Side-chain swaps in a minibinder against a Thiothrix Bro-N protein

The target was a Bro-N domain-containing protein from Thiothrix, possibly represented by a single domain. Its binding site consisted mainly of strands and loops, with a helix alongside. The binder was an 89-residue, largely helical minibinder with a short N-terminal strand.

Target sequence: MNYDLITFNRQPLRFTSIKGEPYVSLSDVLTIANTKRPDNLTTINSSIITEYGYNPIELISVTDAIELIKSSNKSNTKLITILESRVTH

Starting binder sequence: MKIINAGSSPEEQTIAFLKMLFDDVRMAFGPSKKLNEIQKIFEKLLDEYYDGKITKDEALEKMGKVIEEKGAKPLLKVLRLLREFLDNQ

Nothing was measured experimentally; all structures and binding outcomes were computational predictions. Each step made one or more swaps in the current lead, the best binder up to that point.

Step 1 combined M1F and K77P. Binder Met1 lay against target Tyr3 and Leu5, while Lys77, in helix 4, touched target Tyr52 and hydrogen-bonded to the Glu51 backbone. Predicted binding improved, and both swaps were carried forward. Phe1 kept the same partners, and Pro77 rested against target Glu51 and Tyr52. Better nonpolar packing at either position may have been responsible.

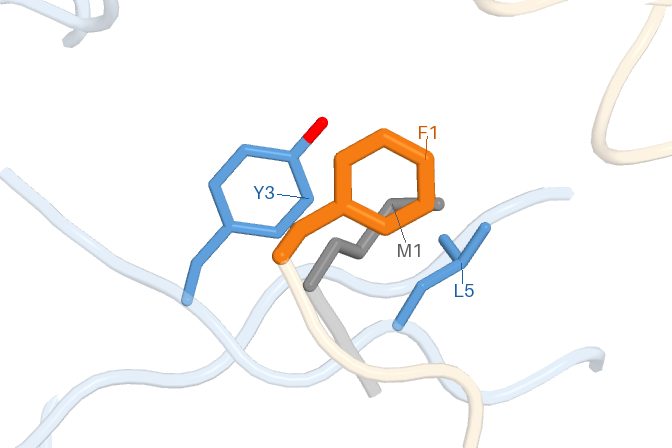
M1F beside target Tyr3 and Leu5, with the old side chain gray, the new one orange and target residues blue. Here and below, any dashes link polar atoms that lie close in one sampled model; the text counts only contacts that most of the models share.

Step 2 introduced A16M, K19W and A28Y into helix 1. Binder Ala16 sat among target Thr7, Arg10, Gln11 and Pro12, Lys19 hydrogen-bonded to the target's Arg10 backbone, and Ala28 touched target Tyr52. The changes seemed to hurt modelled binding severely. No reliable complex emerged, possibly because the larger side chains could not fit between helix and target.

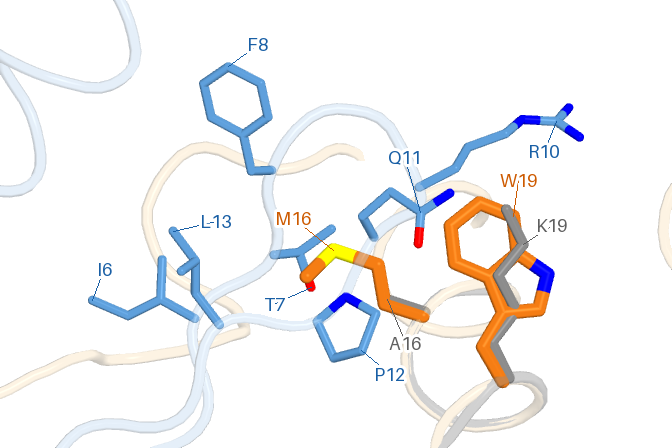
A16M and K19W laid onto the earlier pose, near target Thr7, Arg10, Gln11 and Pro12.

Step 3 paired K2E with D24P. Binder Lys2 formed backbone hydrogen bonds with target Tyr3 and Leu5, and Asp24 touched target Thr50. The variant was expected to attach far less firmly, and its placement was uncertain. Proline may have distorted helix 1, or Glu2 may have been repelled by target Asp4.

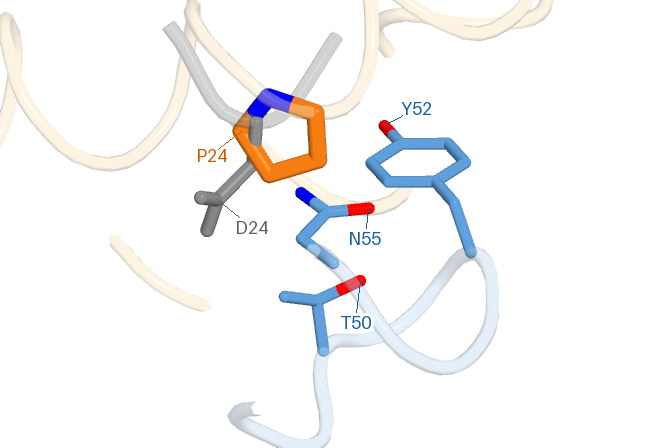
D24P laid onto the earlier pose, near target Thr50, Tyr52 and Asn55.

Step 4 made D24N alone, at the binder aspartate resting on target Thr50. In silico, affinity declined relative to the current lead. Asn24 kept that contact, while binder Asp23 gained a salt bridge to target Arg14 and Met20 left target Tyr3. The negative charge may have been useful, although the contacts did not show why.

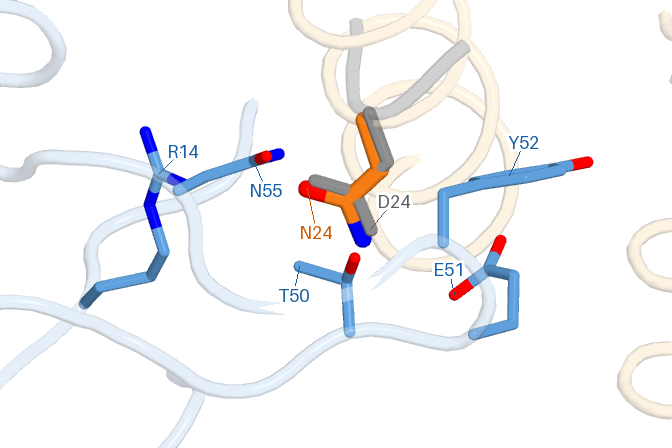
D24N with target Arg14, Thr50, Tyr52 and Asn55.

Step 5 combined E12T, M20W and D47Q. Binder Glu12 touched target Arg10, Asp47 formed a salt bridge with it, and Met20 nestled among target Tyr3, Leu5, Pro12 and Arg14. The variant was predicted to underperform the current lead by a wide margin and could not be placed reliably. Crowding by tryptophan and the loss of acidic partners for the target's Arg10 were both plausible causes.

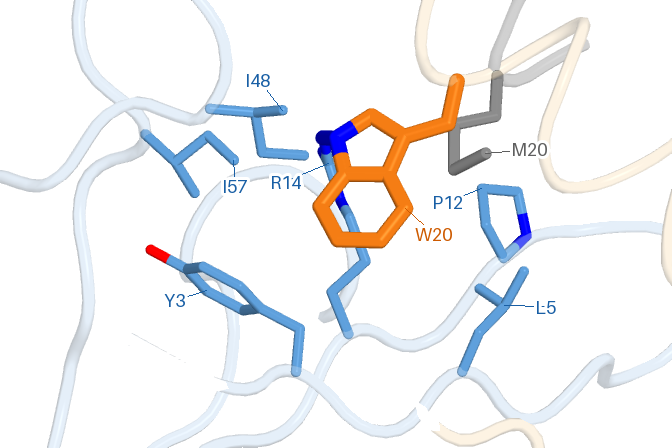
M20W with target Tyr3, Leu5, Pro12 and Arg14.

Step 6 made I15N, K19A and P77K. Binder Ile15 and Lys19 contacted target Arg10, and Pro77 lay against target Glu51 and Tyr52. Computed binding worsened greatly, leaving no trustworthy model of the complex. A weaker hold on the target's Arg10 loop was a possible cause, inseparable here from the return to Lys77.

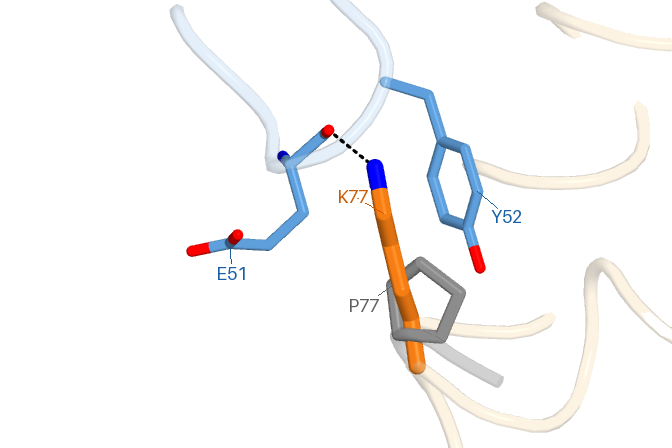
P77K with target Glu51 and Tyr52.

Step 7 made P74E in helix 4, where the binder's proline had a backbone hydrogen bond with target Tyr52. The change seemed to help predicted binding and entered the current lead. Glu74 kept that bond, while binder Phe1 reached target Arg14 and Ile48, and Ile3 met target Leu5. Since the glutamate added no contact itself, the benefit was probably indirect.

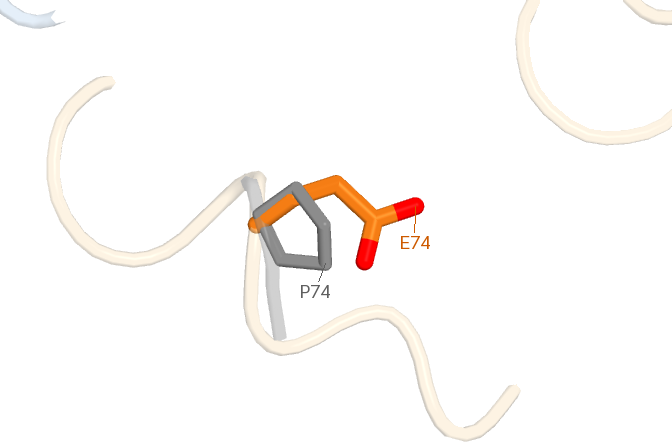
P74E, with no target residue close enough to be drawn.

Step 8 combined K2R, I15Y and E74D. Binder Lys2 had backbone bonds with target Tyr3 and Leu5, Glu74 had one with target Tyr52, and Ile15 touched target Arg10. The variant was modelled to attach much less firmly. Arg2 gained a salt bridge to target Asp4 but approached the target's like-charged Arg86. Tyr15 still touched target Arg10, but binder Glu12, Lys19 and Asp47 all lost it, suggesting that the ring had disturbed this cluster.

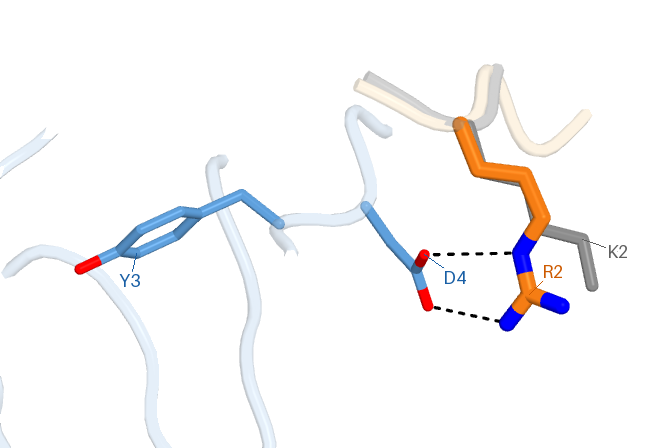
K2R with target Tyr3 and Asp4.

Step 9 introduced E12K, Q13T and F17I. Binder Glu12 lay against target Arg10, while Gln13 and Phe17 only grazed target Thr7 and Leu5, respectively. Computed affinity fell below that of the current lead. Ile17 packed against target Leu5, but binder Phe1 and Ile3 lost contacts. Lys12 stayed beside target Arg10, where a positive charge was probably unfavorable.

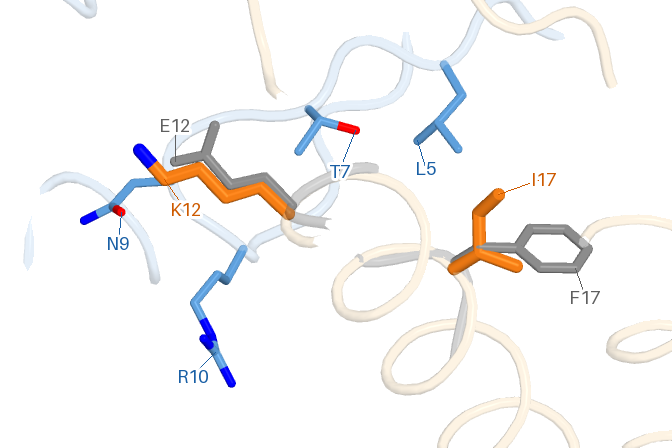
E12K and F17I with target Leu5, Thr7, Asn9 and Arg10.

Step 10 paired K2L with E74I, at binder positions with backbone bonds to target Tyr3 and Leu5, and to target Tyr52, respectively. The variant substantially underperformed the current lead in the prediction. Ile74 retained its bond, but Leu2 merely brushed target Leu5, and Phe1 lost target Arg14 and Ile48. Fraying of the binder's strand was a likely explanation.

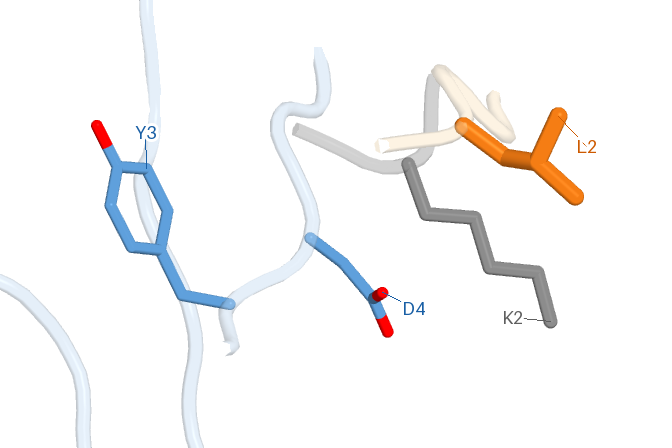
K2L with target Tyr3 and Asp4.

Step 11 made E12Q, Q13F and L75I. Binder Glu12 touched target Arg10, whereas Gln13 and Leu75 had only marginal contact with target Thr7 and Tyr52, respectively. Predicted binding worsened. Phe13 settled against target Thr7, and Gln12 shifted to target Asn9. Losing an acidic neighbor of the target's Arg10 may have outweighed the added packing.

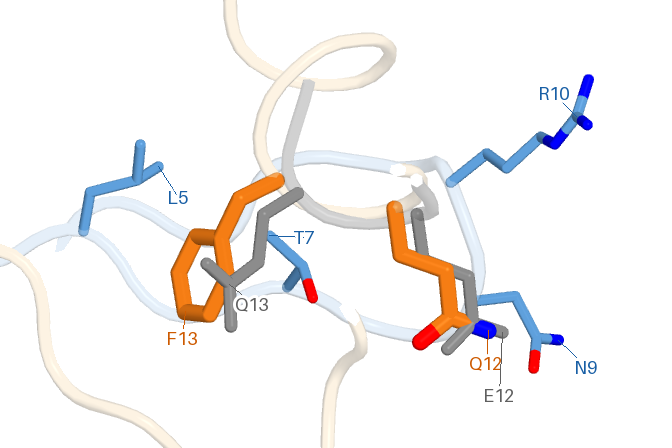
E12Q and Q13F with target Leu5, Thr7, Asn9 and Arg10.

Step 12 made F1E, replacing the binder ring that spanned target Tyr3, Leu5, Arg14 and Ile48. The change seemed to hurt computed binding badly. Of those partners, Glu1 kept only Tyr3, to which it also hydrogen-bonded. A carboxylate was probably a poor match for this largely hydrophobic patch, since burying a charge means stripping away its water.

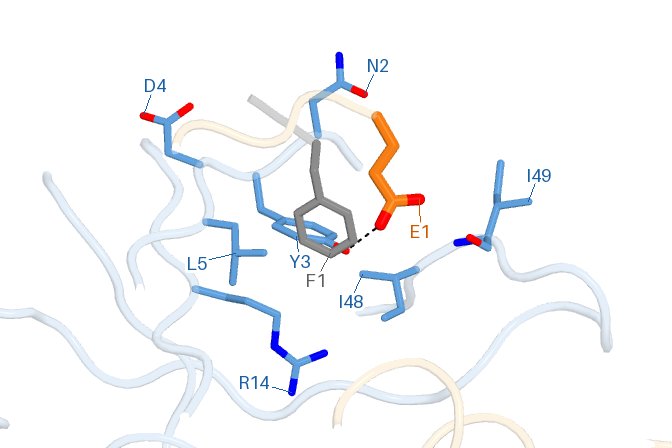
F1E with target Tyr3, Leu5, Arg14 and Ile48.

Step 13 repeated D24N, now with binder Asp24 touching target Thr50 and hydrogen-bonding to target Asn55. The variant was expected to attach less firmly. Asn24 kept both partners, with a backbone hydrogen bond to Asn55, and binder Arg80 lost its salt bridge to target Glu51. Either difference could have contributed.

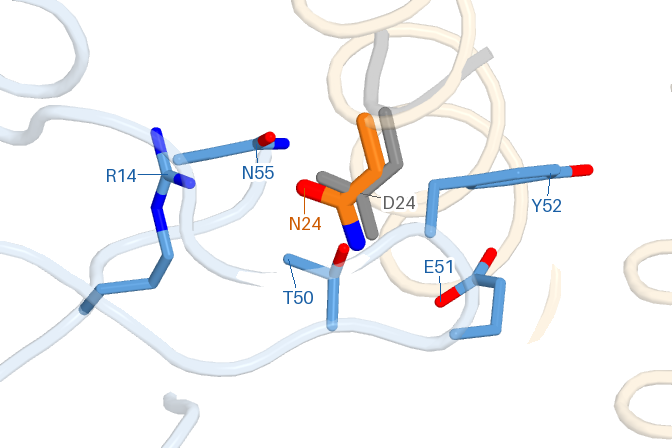
D24N with target Thr50, Glu51, Tyr52 and Asn55.

Step 14 made I4K. Binder Ile4 rested on target Asp4 and Ile6 and paired its backbone with target Leu5. In silico, affinity declined from that of the current lead. Lys4 held no persistent contact, and binder Ile3 also left the target. A nonpolar, strand-favoring side chain apparently suited this position better.

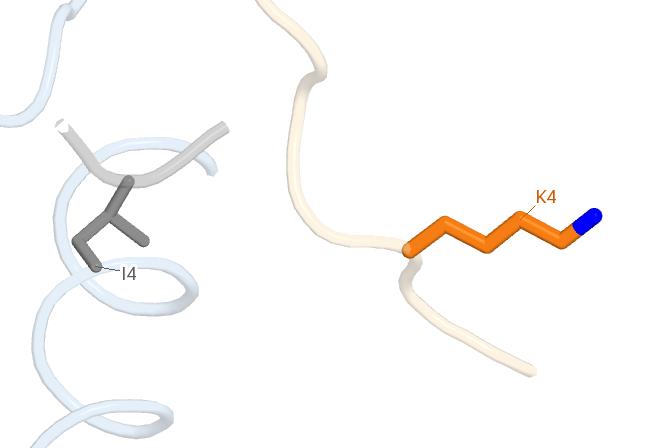
I4K with the old binder laid onto the new pose and no target residue close enough to be drawn.

Step 15 combined I4M, K19S and L75V. Binder Ile4 ran along target Asp4 to Ile6, Lys19 bonded to the target's Arg10 backbone, and Leu75 skimmed target Tyr52. The variant was predicted to fall far short of the current lead. Met4 preserved the strand pairing, but Ser19 lacked the bond to target Arg10, and Phe1 lost target Arg14 and Ile48. Serine was probably too short to replace lysine, although its effect was not isolated.

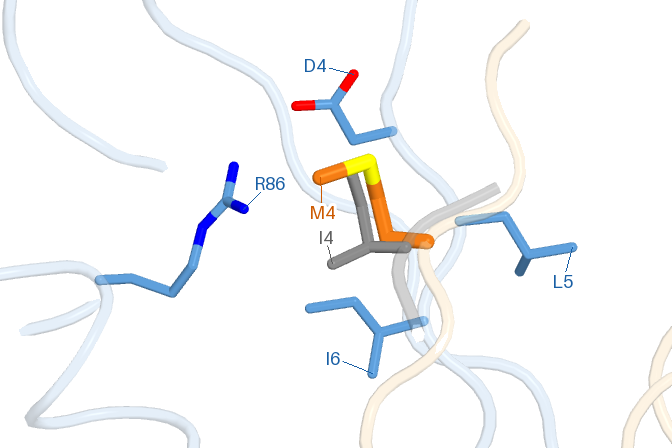
I4M with target Asp4, Leu5, Ile6 and Arg86.

Step 16 paired E11N with R80H. Binder Glu11 and Arg80 formed salt bridges with target Arg10 and Glu51, respectively. Modelled binding worsened sharply. Asn11 scarcely reached its partner, His80 had no lasting contact, and Phe1 again lost target Arg14 and Ile48. Removing both bridges without compensating contacts was the likely cost.

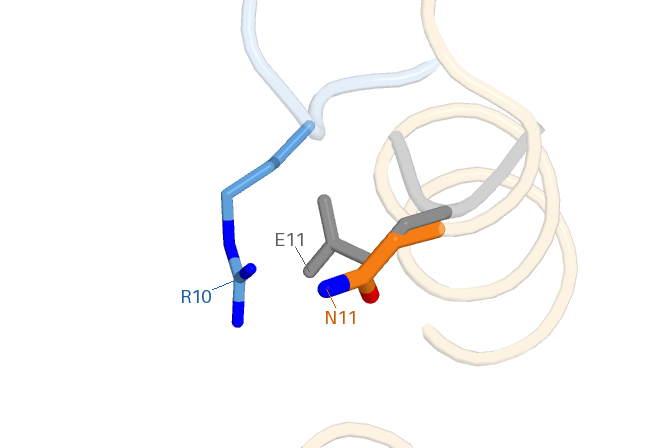
E11N with target Arg10.

Step 17 combined F1M, E11F and D24N. Binder Phe1 covered target Tyr3, Leu5, Arg14 and Ile48, Glu11 paired with target Arg10, and Asp24 contacted target Thr50 and Asn55. The variant was predicted to outperform the current lead and replaced it. Met1 lay along target Tyr3 to Leu5, Phe11 packed against target Arg10, and Asn24 kept its partners. Binder Ile4 gained a backbone bond to target Thr7 and reached target Ile82. A cation–π interaction at Phe11 or the shifted strand pairing may have helped, but no single swap could be credited, and D24N alone had twice been unfavorable.

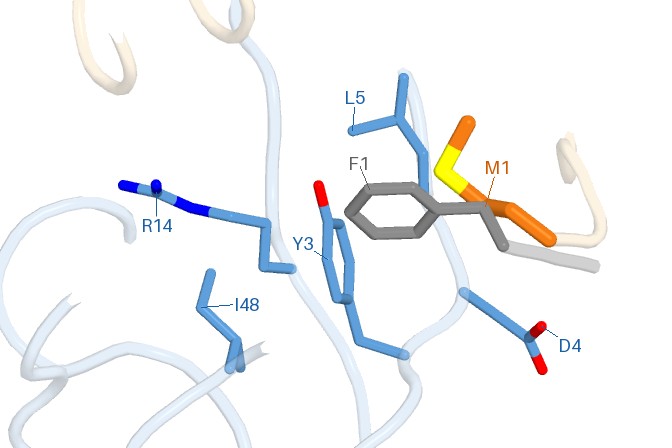
F1M with target Tyr3, Asp4, Leu5, Arg14 and Ile48.

Step 18 introduced A6V, Q13R and Q39E. Binder Ala6 paired its backbone with target Thr7 and touched target Leu79, Gln13 hydrogen-bonded to that threonine, and Gln39 had no stable contact. The variant was expected to attach far less firmly. Val6 met target Phe8, Lys78 and Ile82, but binder Ile4 lost Ile82, and neither Arg13 nor Ser8 of the binder hydrogen-bonded to target Thr7. The larger side chains may have disrupted this polar network.

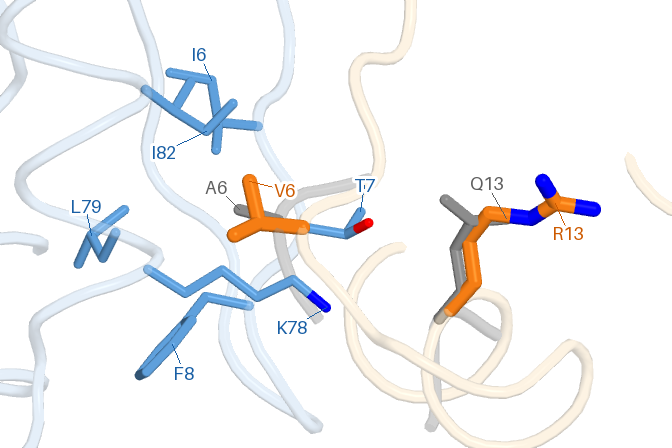
A6V and Q13R with target Thr7, Phe8, Lys78, Leu79 and Ile82.

Step 19 paired A16V with E74T. Binder Ala16 was tucked against target Thr7, Arg10, Gln11 and Pro12, and Glu74 had its backbone bond with target Tyr52. Computed affinity dropped far below that of the current lead, and no dependable pose was found. Together with step 2, this suggested little spare room at position 16, though both steps included other swaps.

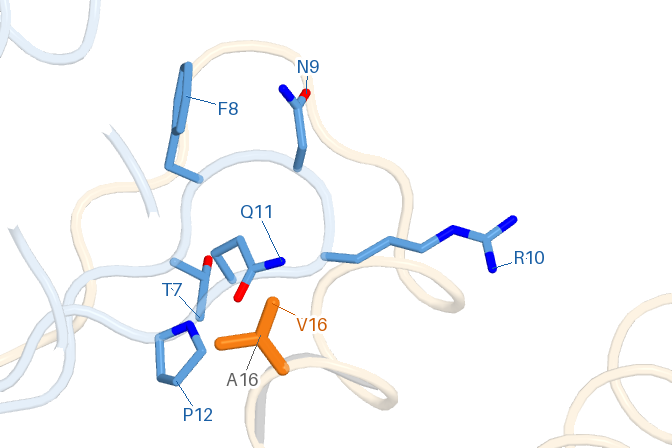
A16V laid onto the earlier pose, near target Thr7, Arg10, Gln11 and Pro12.

The best design overall came from step 17. It differed from the start by E11F, D24N, P74E and K77P, position 1 having returned to methionine. It was predicted to bind far better than the starting design, with a confidently modelled interface.

Final binder sequence: MKIINAGSSPFEQTIAFLKMLFDNVRMAFGPSKKLNEIQKIFEKLLDEYYDGKITKDEALEKMGKVIEEKGAKELLPVLRLLREFLDNQ

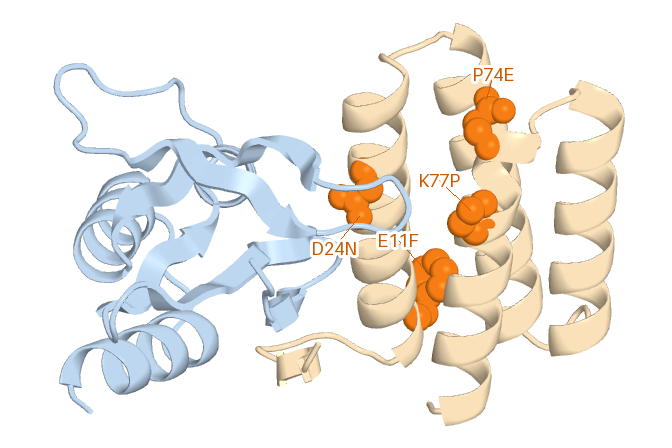
The final complex, with the target pale blue, the binder pale orange and side chains that differ from the start as orange spheres.

Overall, the predictions favored a binder whose N-terminal backbone paired with the target from Leu5 to Asn9. Methionine or phenylalanine suited binder position 1, and isoleucine suited position 4, whereas the charged replacement tried at each was unfavorable on its own. Keeping Lys2, a small Ala6 and a hydrogen-bonding Gln13 was also favored, on evidence from combined swaps.

Around the target's Arg10 loop, the preferred binder offered Phe11 and Ile15 for packing, an acidic Glu12, a long Lys19 to reach the backbone and a small Ala16, with a flexible Met20 nearby. At target Glu51 and Tyr52, it carried Glu74 and Pro77, supported by nonpolar Val25, Ala28, Phe29 and Leu81. Of the retained swaps, only P74E was favored in isolation, and Asn24 was accepted only alongside other changes. Combined swaps suggested avoiding extra bulk at binder positions 16 and 20, proline within helix 1, positive charge at position 12, and the removal of salt bridges without new packing to replace them.